User: How do you bind a surface that is greasy and strongly basic at once? This patch of the target, a DUF3293 domain-containing protein from Acetobacteraceae, mixes tryptophan, methionine, phenylalanine and prolines with a crowd of arginines. A 66-residue helical minibinder is the starting reference.
Target: MTSPLVAAYRRSTYEAAGAAARIGRRSAAVDALLARLGVWEGGFVTAWNPYSRPMPRGWNDRMLARLRETARRLPLVEGKGGAKGWQERHLLVGGDPRRIAVLAHRFRQVAIVAVRRGQAARLVMLRPQCPSGNRSSDLNRL
Starting binder: MSEEDPRFFIAMLAYFLENGMYDEMRSFAGAFSDEDWDDLFGSMSDEEQDELEDIMFALFDKEAEQ

A model of the two together, with the target as the first chain:
């Protein structure tokens, strides 16, 4: 299940304020946006569709508003992420991607797209996909 | 649903959660249009909205464990 999710993330484009990011690619526009926000790094994060399960627009937009309020003391820009045929509203939040990941996890997101000036955008999974080392399903982690 | 009492909506979701009826919960919530959700949130107190959020995330967490 999570392998199709990773593929979907990798096919997607993430945008904010006219700057676009794709996993594995550098973007001068994203670098410039981060600099304008006064930060060295950040992440694209959403609150839409917890655990990647489709939800109604009204629920999704309310959760994004909650995310925006929770992150209000961080630099942020409205954005979106998606591919042809579908999109999710996102925020580009400036700051440490580890803290952005904690925020995303609170809203039951399974990944963020981390960005840093001068570097390729990278996918940060918030929980393991298909645990690779355990033959039994007895995982004692939360 | 013509009922304006957000407590009924919250009670139905709590019932689904307690009884492990996750598909029914998704169908119930999914039948609400964007306008229905806007009306619902507009009629809720802050405490009711927090309660709804907690219930929904608990349902999502339970579903994700499967």

Advisor: The binder has to cover the oily parts while giving the arginines acidic or polar partners. Everything said here about structure and binding is a computer prediction; none of it has been measured in a laboratory.

User: Start on the binder's helix 4. Leu52 has no steady target contact, while Phe57 packs against target Met63, Phe107 and Arg108. Can you tell me whether methionine in place of Leu52 plus isoleucine in place of Phe57 improves or worsens binding?

Advisor: It is predicted to worsen it, by a large margin, so the reference stays. The model no longer places either residue reliably, leaving no new contacts to read. Losing the aromatic ring at 57 may be the cost, but the paired mutations can't be separated.

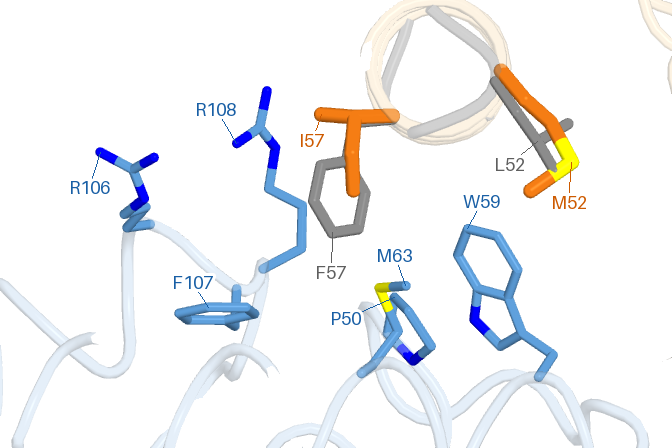
Close-up of isoleucine in place of Phe57 and methionine in place of Leu52, with the old side chains gray, the new ones orange, and target residues including Met63, Phe107 and Arg108 blue. Here and below, any dashes link polar atoms that lie close in one sampled model; a bond that most other predictions lack is treated as absent in the text.

User: Next, histidine in place of Phe41 on helix 3, which lies on target Trp59 and Arg62, together with arginine in place of Glu53 on helix 4, which packs on target Met63 and pairs with target Arg66. Is this variant predicted to be the better binder?

Advisor: No, predicted comparable; the reference is unchanged. His41 keeps both of Phe41's contacts. Arg53 still reaches Met63 but now sets like charge near Arg66. The contacts don't explain why that goes unpunished, though binder Leu52 does gain contact with Trp59.

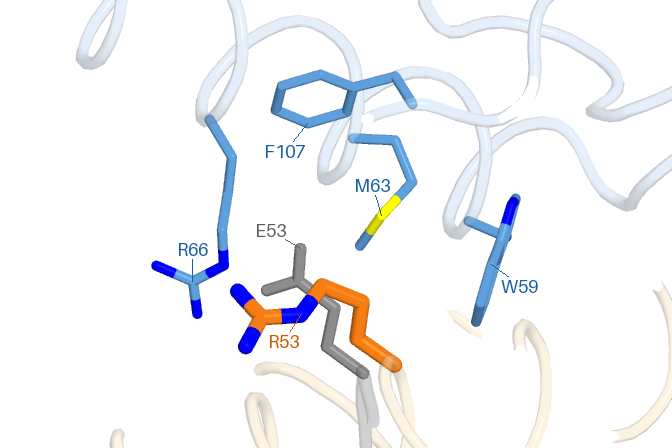
Close-up of arginine in place of Glu53, near target Met63 and Arg66.

User: What does glutamate in place of Phe41 alone do to the binder's affinity, given that the phenylalanine covers target Trp59 and Arg62?

Advisor: Nothing meaningful is predicted; affinity holds steady, and Phe41 stays in the reference. Glu41 makes only marginal contact with target Gly58 and Trp59. Leu52's new contact with Trp59 may offset some of the loss, so the ring at 41 seems dispensable in this setting.

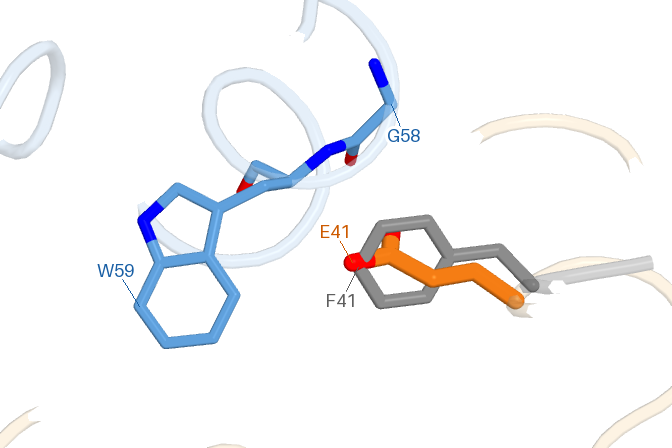
Close-up of glutamate in place of Phe41, near target Gly58 and Trp59.

User: Arg26, on helix 2, sits close to target Arg53, like charge facing like. How would binding shift if the binder took on aspartate there?

Advisor: It would probably not shift, on the prediction, and Arg26 is kept. Asp26 does form a salt bridge with target Arg53. Perhaps that adds little because binder Glu63 already pairs with the same arginine.

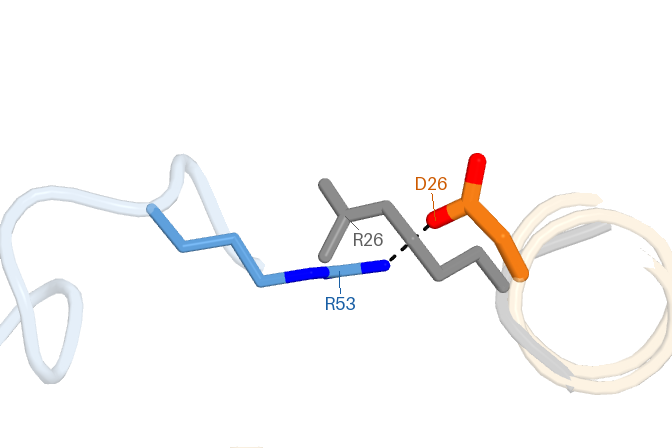
Close-up of aspartate in place of Arg26, beside target Arg53.

User: Asp61 on helix 4 hydrogen-bonds to target Tyr51 and forms a salt bridge with target Arg108. Does glutamate in its place improve or worsen binding?

Advisor: It is predicted to worsen it, so Asp61 remains. The binder's placement becomes unreliable, and no replacement contacts can be described. Since the charge is the same, the longer side chain is the likely problem.

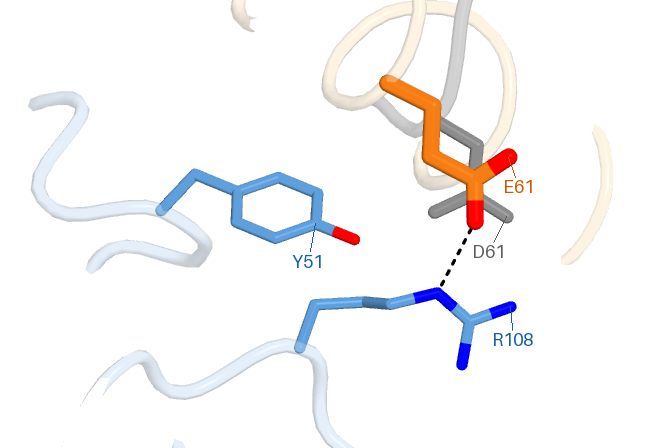
Close-up of glutamate in place of Asp61, near target Tyr51 and Arg108.

User: Now tryptophan at two helix 4 positions: in place of Phe57, which packs on target Met63, Phe107 and Arg108, and in place of Asp61, the partner of Tyr51 and Arg108. Is that the better binder?

Advisor: No, predicted far worse, and neither mutation is adopted. Again the model finds no dependable placement for these residues. Removing the acid beside Arg108 probably hurts, but the extra bulk at 57 could too, and this pair doesn't tell them apart.

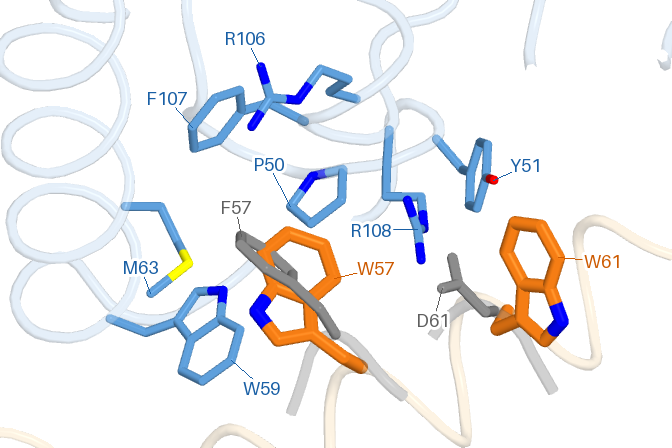
Close-up of tryptophan in place of both Phe57 and Asp61, near target Tyr51, Met63, Phe107 and Arg108.

User: Gly30 on helix 2 has no steady contact with the target. What does phenylalanine in place of Gly30 do to affinity?

Advisor: It raises it greatly, by prediction, and Phe30 joins the reference. The new ring packs on target Pro54, Met55 and Pro56, probably because it offers an oily surface to an oily loop that glycine left uncovered.

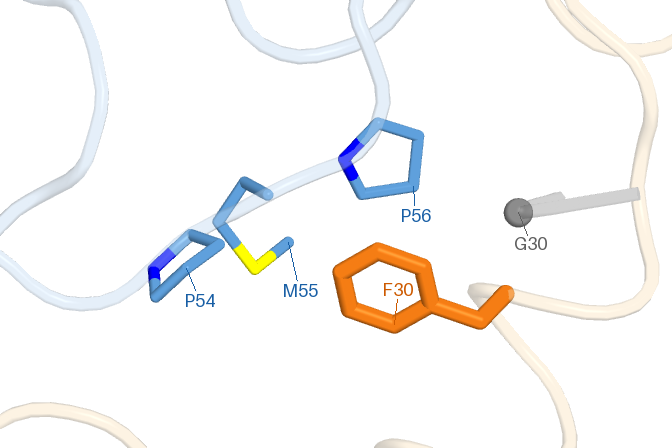
Close-up of phenylalanine in place of Gly30, against target Pro54, Met55 and Pro56.

User: With Phe30 in place, how would binding shift if glutamine replaced Phe41, which still lies on target Trp59 and Arg62?

Advisor: It would likely weaken, and by a lot, so Phe41 stays. Gln41 keeps those contacts and adds a hydrogen bond to Trp59's backbone, but the whole binder shifts. Phe30 comes off target Pro54 and binder Asp34 comes off target Arg57. Those losses may outweigh the local gain.

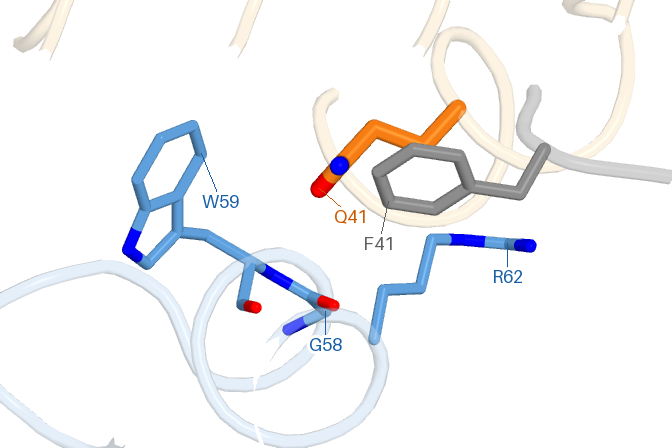
Close-up of glutamine in place of Phe41, near target Gly58, Trp59 and Arg62.

User: Consider leucine in place of Trp37 on helix 3, which packs on target Pro56, Gly58 and Trp59, combined with phenylalanine in place of Ala58 on helix 4, which has no steady target contact. Better or worse?

Advisor: Much worse, according to the prediction; the reference keeps both original residues. Leu37 holds on to Pro56 only, and Phe58 finds no steady contact either. The smaller, non-aromatic side chain at 37 plausibly leaves Trp59 less covered, though Phe58 may share the blame.

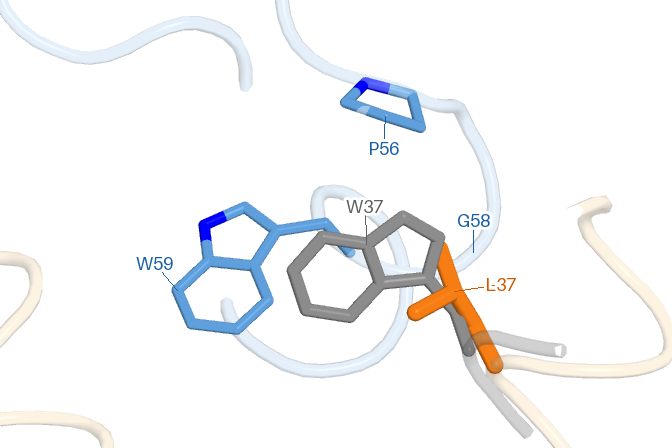
Close-up of leucine in place of Trp37, near target Pro56, Gly58 and Trp59.

User: Take glutamine in place of Phe41 again, now with alanine in place of Phe60. Phe41 touches target Trp59 and Arg62; Phe60, on helix 4, packs on target Pro50, Tyr51, Met55 and Trp59. Is this predicted to be the better binder?

Advisor: Yes, predicted better, and both mutations enter the reference. Gln41 now hydrogen-bonds to the backbone of Gly58 and packs on Arg62, while Ala60 keeps only Pro50 and Tyr51. Glutamine alone fared badly, so the smaller residue at 60 appears to make room for it, though alanine alone is untested.

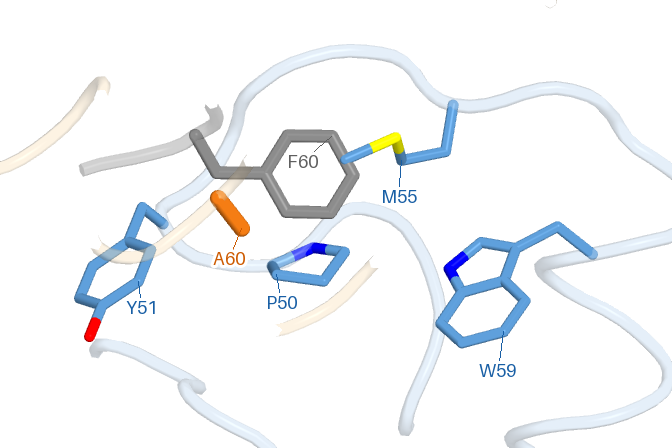
Close-up of alanine in place of Phe60, near target Pro50, Tyr51, Met55 and Trp59.

User: What does tyrosine in place of Gln41 do to affinity, with that glutamine bonded to Gly58's backbone and resting on Arg62?

Advisor: It lowers it, the model predicts, so Gln41 stays. Tyr41 still packs on target Arg62 but loses the hydrogen bond to Gly58, which is the likely reason.

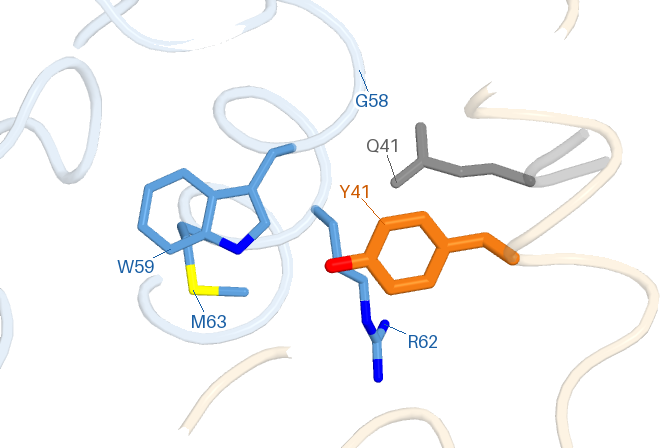
Close-up of tyrosine in place of Gln41, near target Gly58 and Arg62.

User: How would binding shift with proline in place of Phe30, which covers target Pro54, Met55 and Pro56, and glutamine in place of Glu53, which packs on target Met63 and Arg66 and forms a salt bridge with that arginine?

Advisor: It would probably weaken severely, and neither is carried forward. Pro30 has no steady contact. Gln53 keeps Met63 and hydrogen-bonds to Arg66, without the charge pairing. Losing the aromatic cover at 30 is a likely cause, but the two effects are tangled.

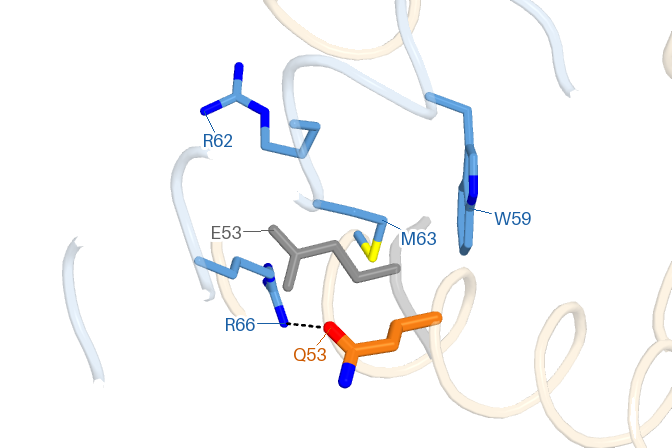
Close-up of glutamine in place of Glu53, near target Met63 and Arg66.

User: At the end of helix 4, Glu63 forms a salt bridge with target Arg53 and Ala64 packs on target Tyr51. Does alanine in place of Glu63 with glycine in place of Ala64 help or hurt?

Advisor: It is predicted to hurt badly; the reference holds. Both new residues only graze Arg53, and the contact with Tyr51 is gone. The missing negative charge probably matters, but glycine's part can't be excluded.

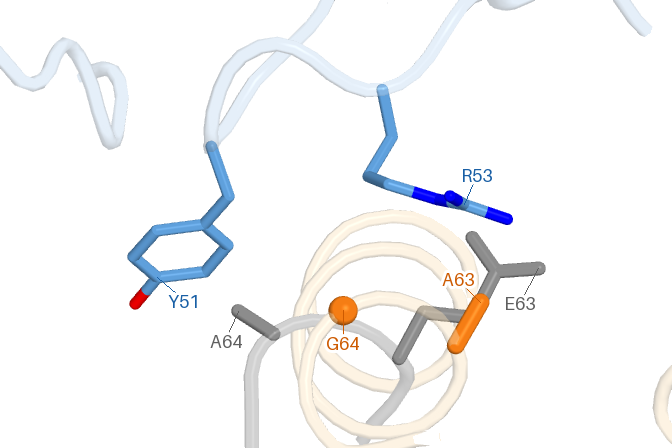
Close-up of alanine in place of Glu63 and glycine in place of Ala64, near target Tyr51 and Arg53.

User: Is glutamate in place of Gln41 predicted to be the better binder, given the glutamine's bond to Gly58's backbone and its packing on Arg62?

Advisor: No, predicted far worse, so Gln41 is retained. Glu41 still packs on target Arg62 but loses the bond to Gly58, and binder Asp34 loses its salt bridge with target Arg57. The neutral amide seems to suit this spot better than a charged acid, at least alongside Ala60.

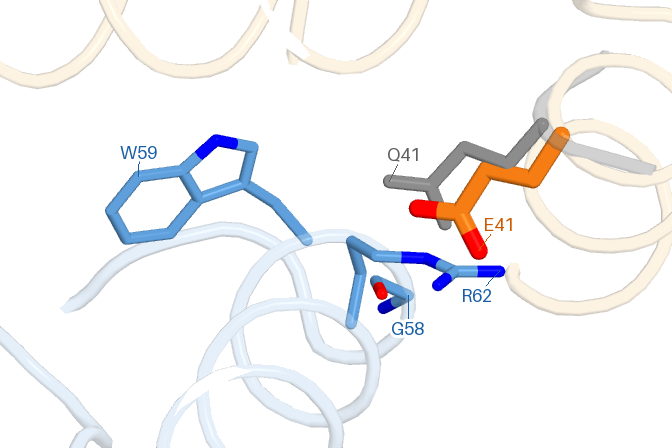
Close-up of glutamate in place of Gln41, near target Gly58, Trp59 and Arg62.

User: What does lysine in place of Glu53 do to affinity, when that glutamate packs on target Met63 and pairs with Arg66?

Advisor: It lowers it sharply, on the prediction, and Glu53 stays. No trustworthy placement emerges. Positive charge facing Arg66 is the plausible fault, yet arginine here, paired with His41, looked neutral in the starting design, so the penalty may depend on the surroundings.

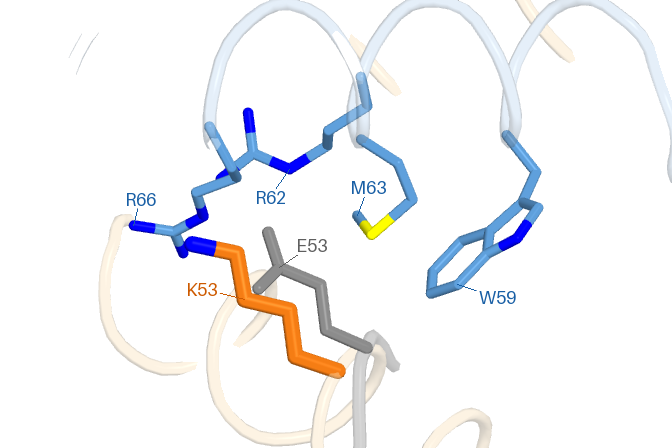
Close-up of lysine in place of Glu53, near target Met63 and Arg66.

User: How would binding shift with glutamate in place of Gln49, a helix 4 residue packing on target Arg62, and phenylalanine in place of Glu53, the partner of Met63 and Arg66?

Advisor: It would likely weaken a great deal, so both originals remain. Glu49 gains a salt bridge with Arg62, and Phe53 spreads over Trp59, Arg62, Met63 and Arg66. But the salt bridge from 53 to Arg66 is lost, which may be what hurts; the pair leaves that unsettled.

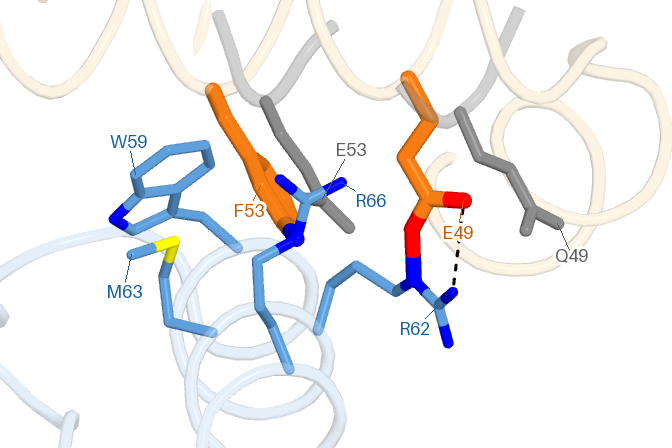
Close-up of phenylalanine in place of Glu53 and glutamate in place of Gln49, near target Trp59, Arg62, Met63 and Arg66.

User: Same two positions, different chemistry: leucine in place of Gln49, which packs on Arg62, and aspartate in place of Glu53, which packs on Met63 and pairs with Arg66. Better or worse?

Advisor: Better, by prediction, and both join the reference. Leu49 still packs on target Arg62. Asp53 pairs with both Arg62 and Arg66, hydrogen-bonds to Trp59 and keeps Met63. An acid serving two arginines is a reasonable explanation, though leucine's share is unknown.

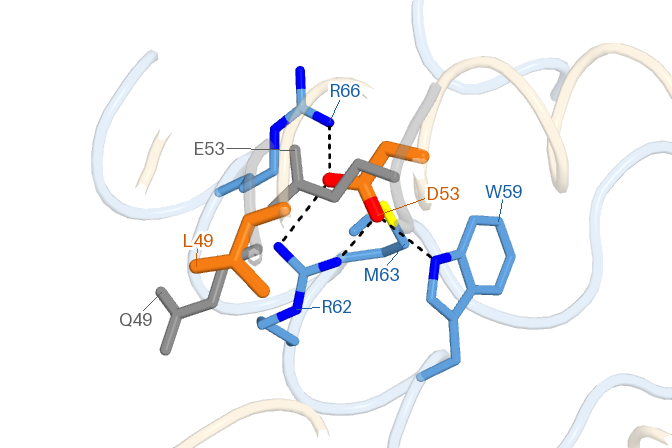
Close-up of aspartate in place of Glu53 and leucine in place of Gln49, near target Trp59, Arg62, Met63 and Arg66.

User: Gln41 now hydrogen-bonds to Arg62 as well as to Gly58's backbone, and Ala60 packs on target Pro50 and Tyr51. Is the variant with glutamate in place of Gln41 and valine in place of Ala60 the better binder?

Advisor: No, predicted worse, and neither is kept. Glu41 forms a salt bridge with Arg62 but loses Gly58; Val60 adds contact with Met55. The lost bond to Gly58 may outweigh those gains, though valine's own effect is not isolated.

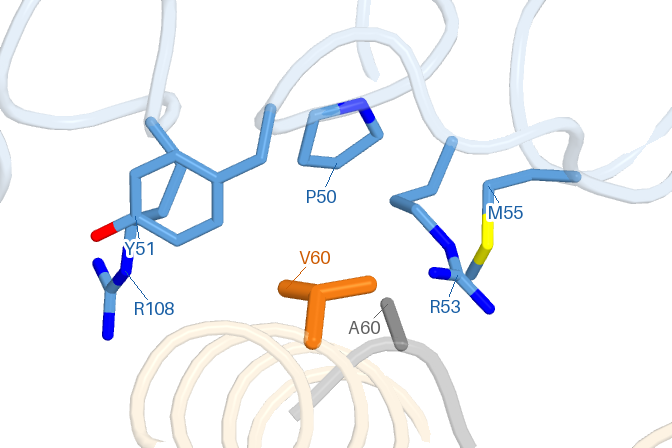
Close-up of valine in place of Ala60, near target Pro50, Tyr51 and Met55.

User: What does arginine in place of Phe30 with isoleucine in place of Phe57 do? Phe30 covers target Pro54, Met55 and Pro56; Phe57 packs on Pro50, Trp59, Met63, Phe107 and Arg108.

Advisor: It lowers predicted affinity, and the reference keeps both phenylalanines. Arg30 has no steady contact, and Ile57 retains only Trp59 and Arg108. Less oily cover at two places is the likely reason, with the shares unresolved.

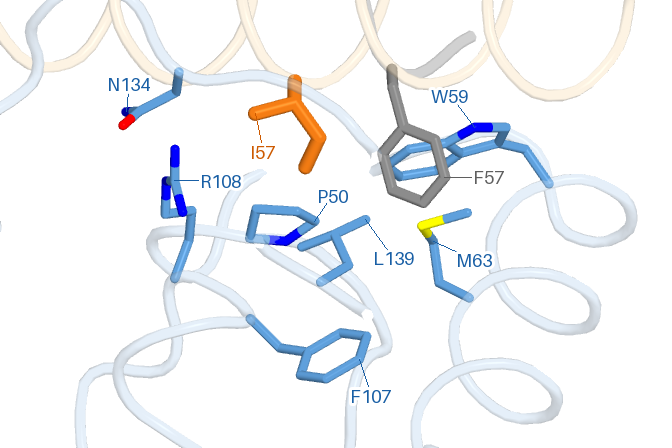
Close-up of isoleucine in place of Phe57, near target Trp59, Met63, Phe107 and Arg108.

User: So which design stands as the overall best?

Advisor: The one carrying Phe30, Gln41, Leu49, Asp53 and Ala60, predicted to bind far better than the starting binder.
Best design: MSEEDPRFFIAMLAYFLENGMYDEMRSFAFAFSDEDWDDLQGSMSDEELDELDDIMFALADKEAEQ

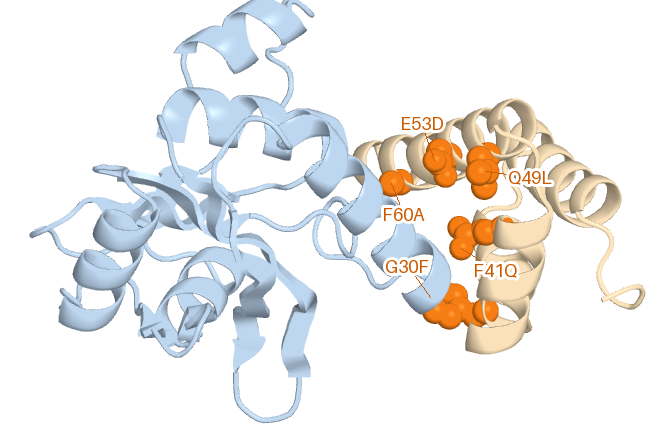
The whole final complex, with the target pale blue, the binder pale orange, and side chains that differ from the start shown as orange spheres.

User: What, then, does this target want from a binder?

Advisor: The predictions favor oily aromatics over its oily surface and short acids or neutral polar groups among its arginines. Phenylalanine at binder position 30 has the clearest support, gaining greatly on its own over the proline-methionine loop; proline and arginine there fared poorly, though always in company. Phe57 and Trp37 also look worth keeping, with the same caution.

At 61, aspartate is favored, and even glutamate is predicted to cost binding. At 53, an acid is favored, with aspartate in the best design; avoid lysine. Glu63, facing target Arg53, is probably best left acidic.

Position 41 depends on its neighbors: glutamine does well beside Ala60 but poorly beside Phe60, and with Ala60 present, tyrosine and glutamate both look inferior. Position 26 tolerates either charge. The broader caution is that a new salt bridge or more contact does not guarantee a better prediction, especially when it costs contacts elsewhere.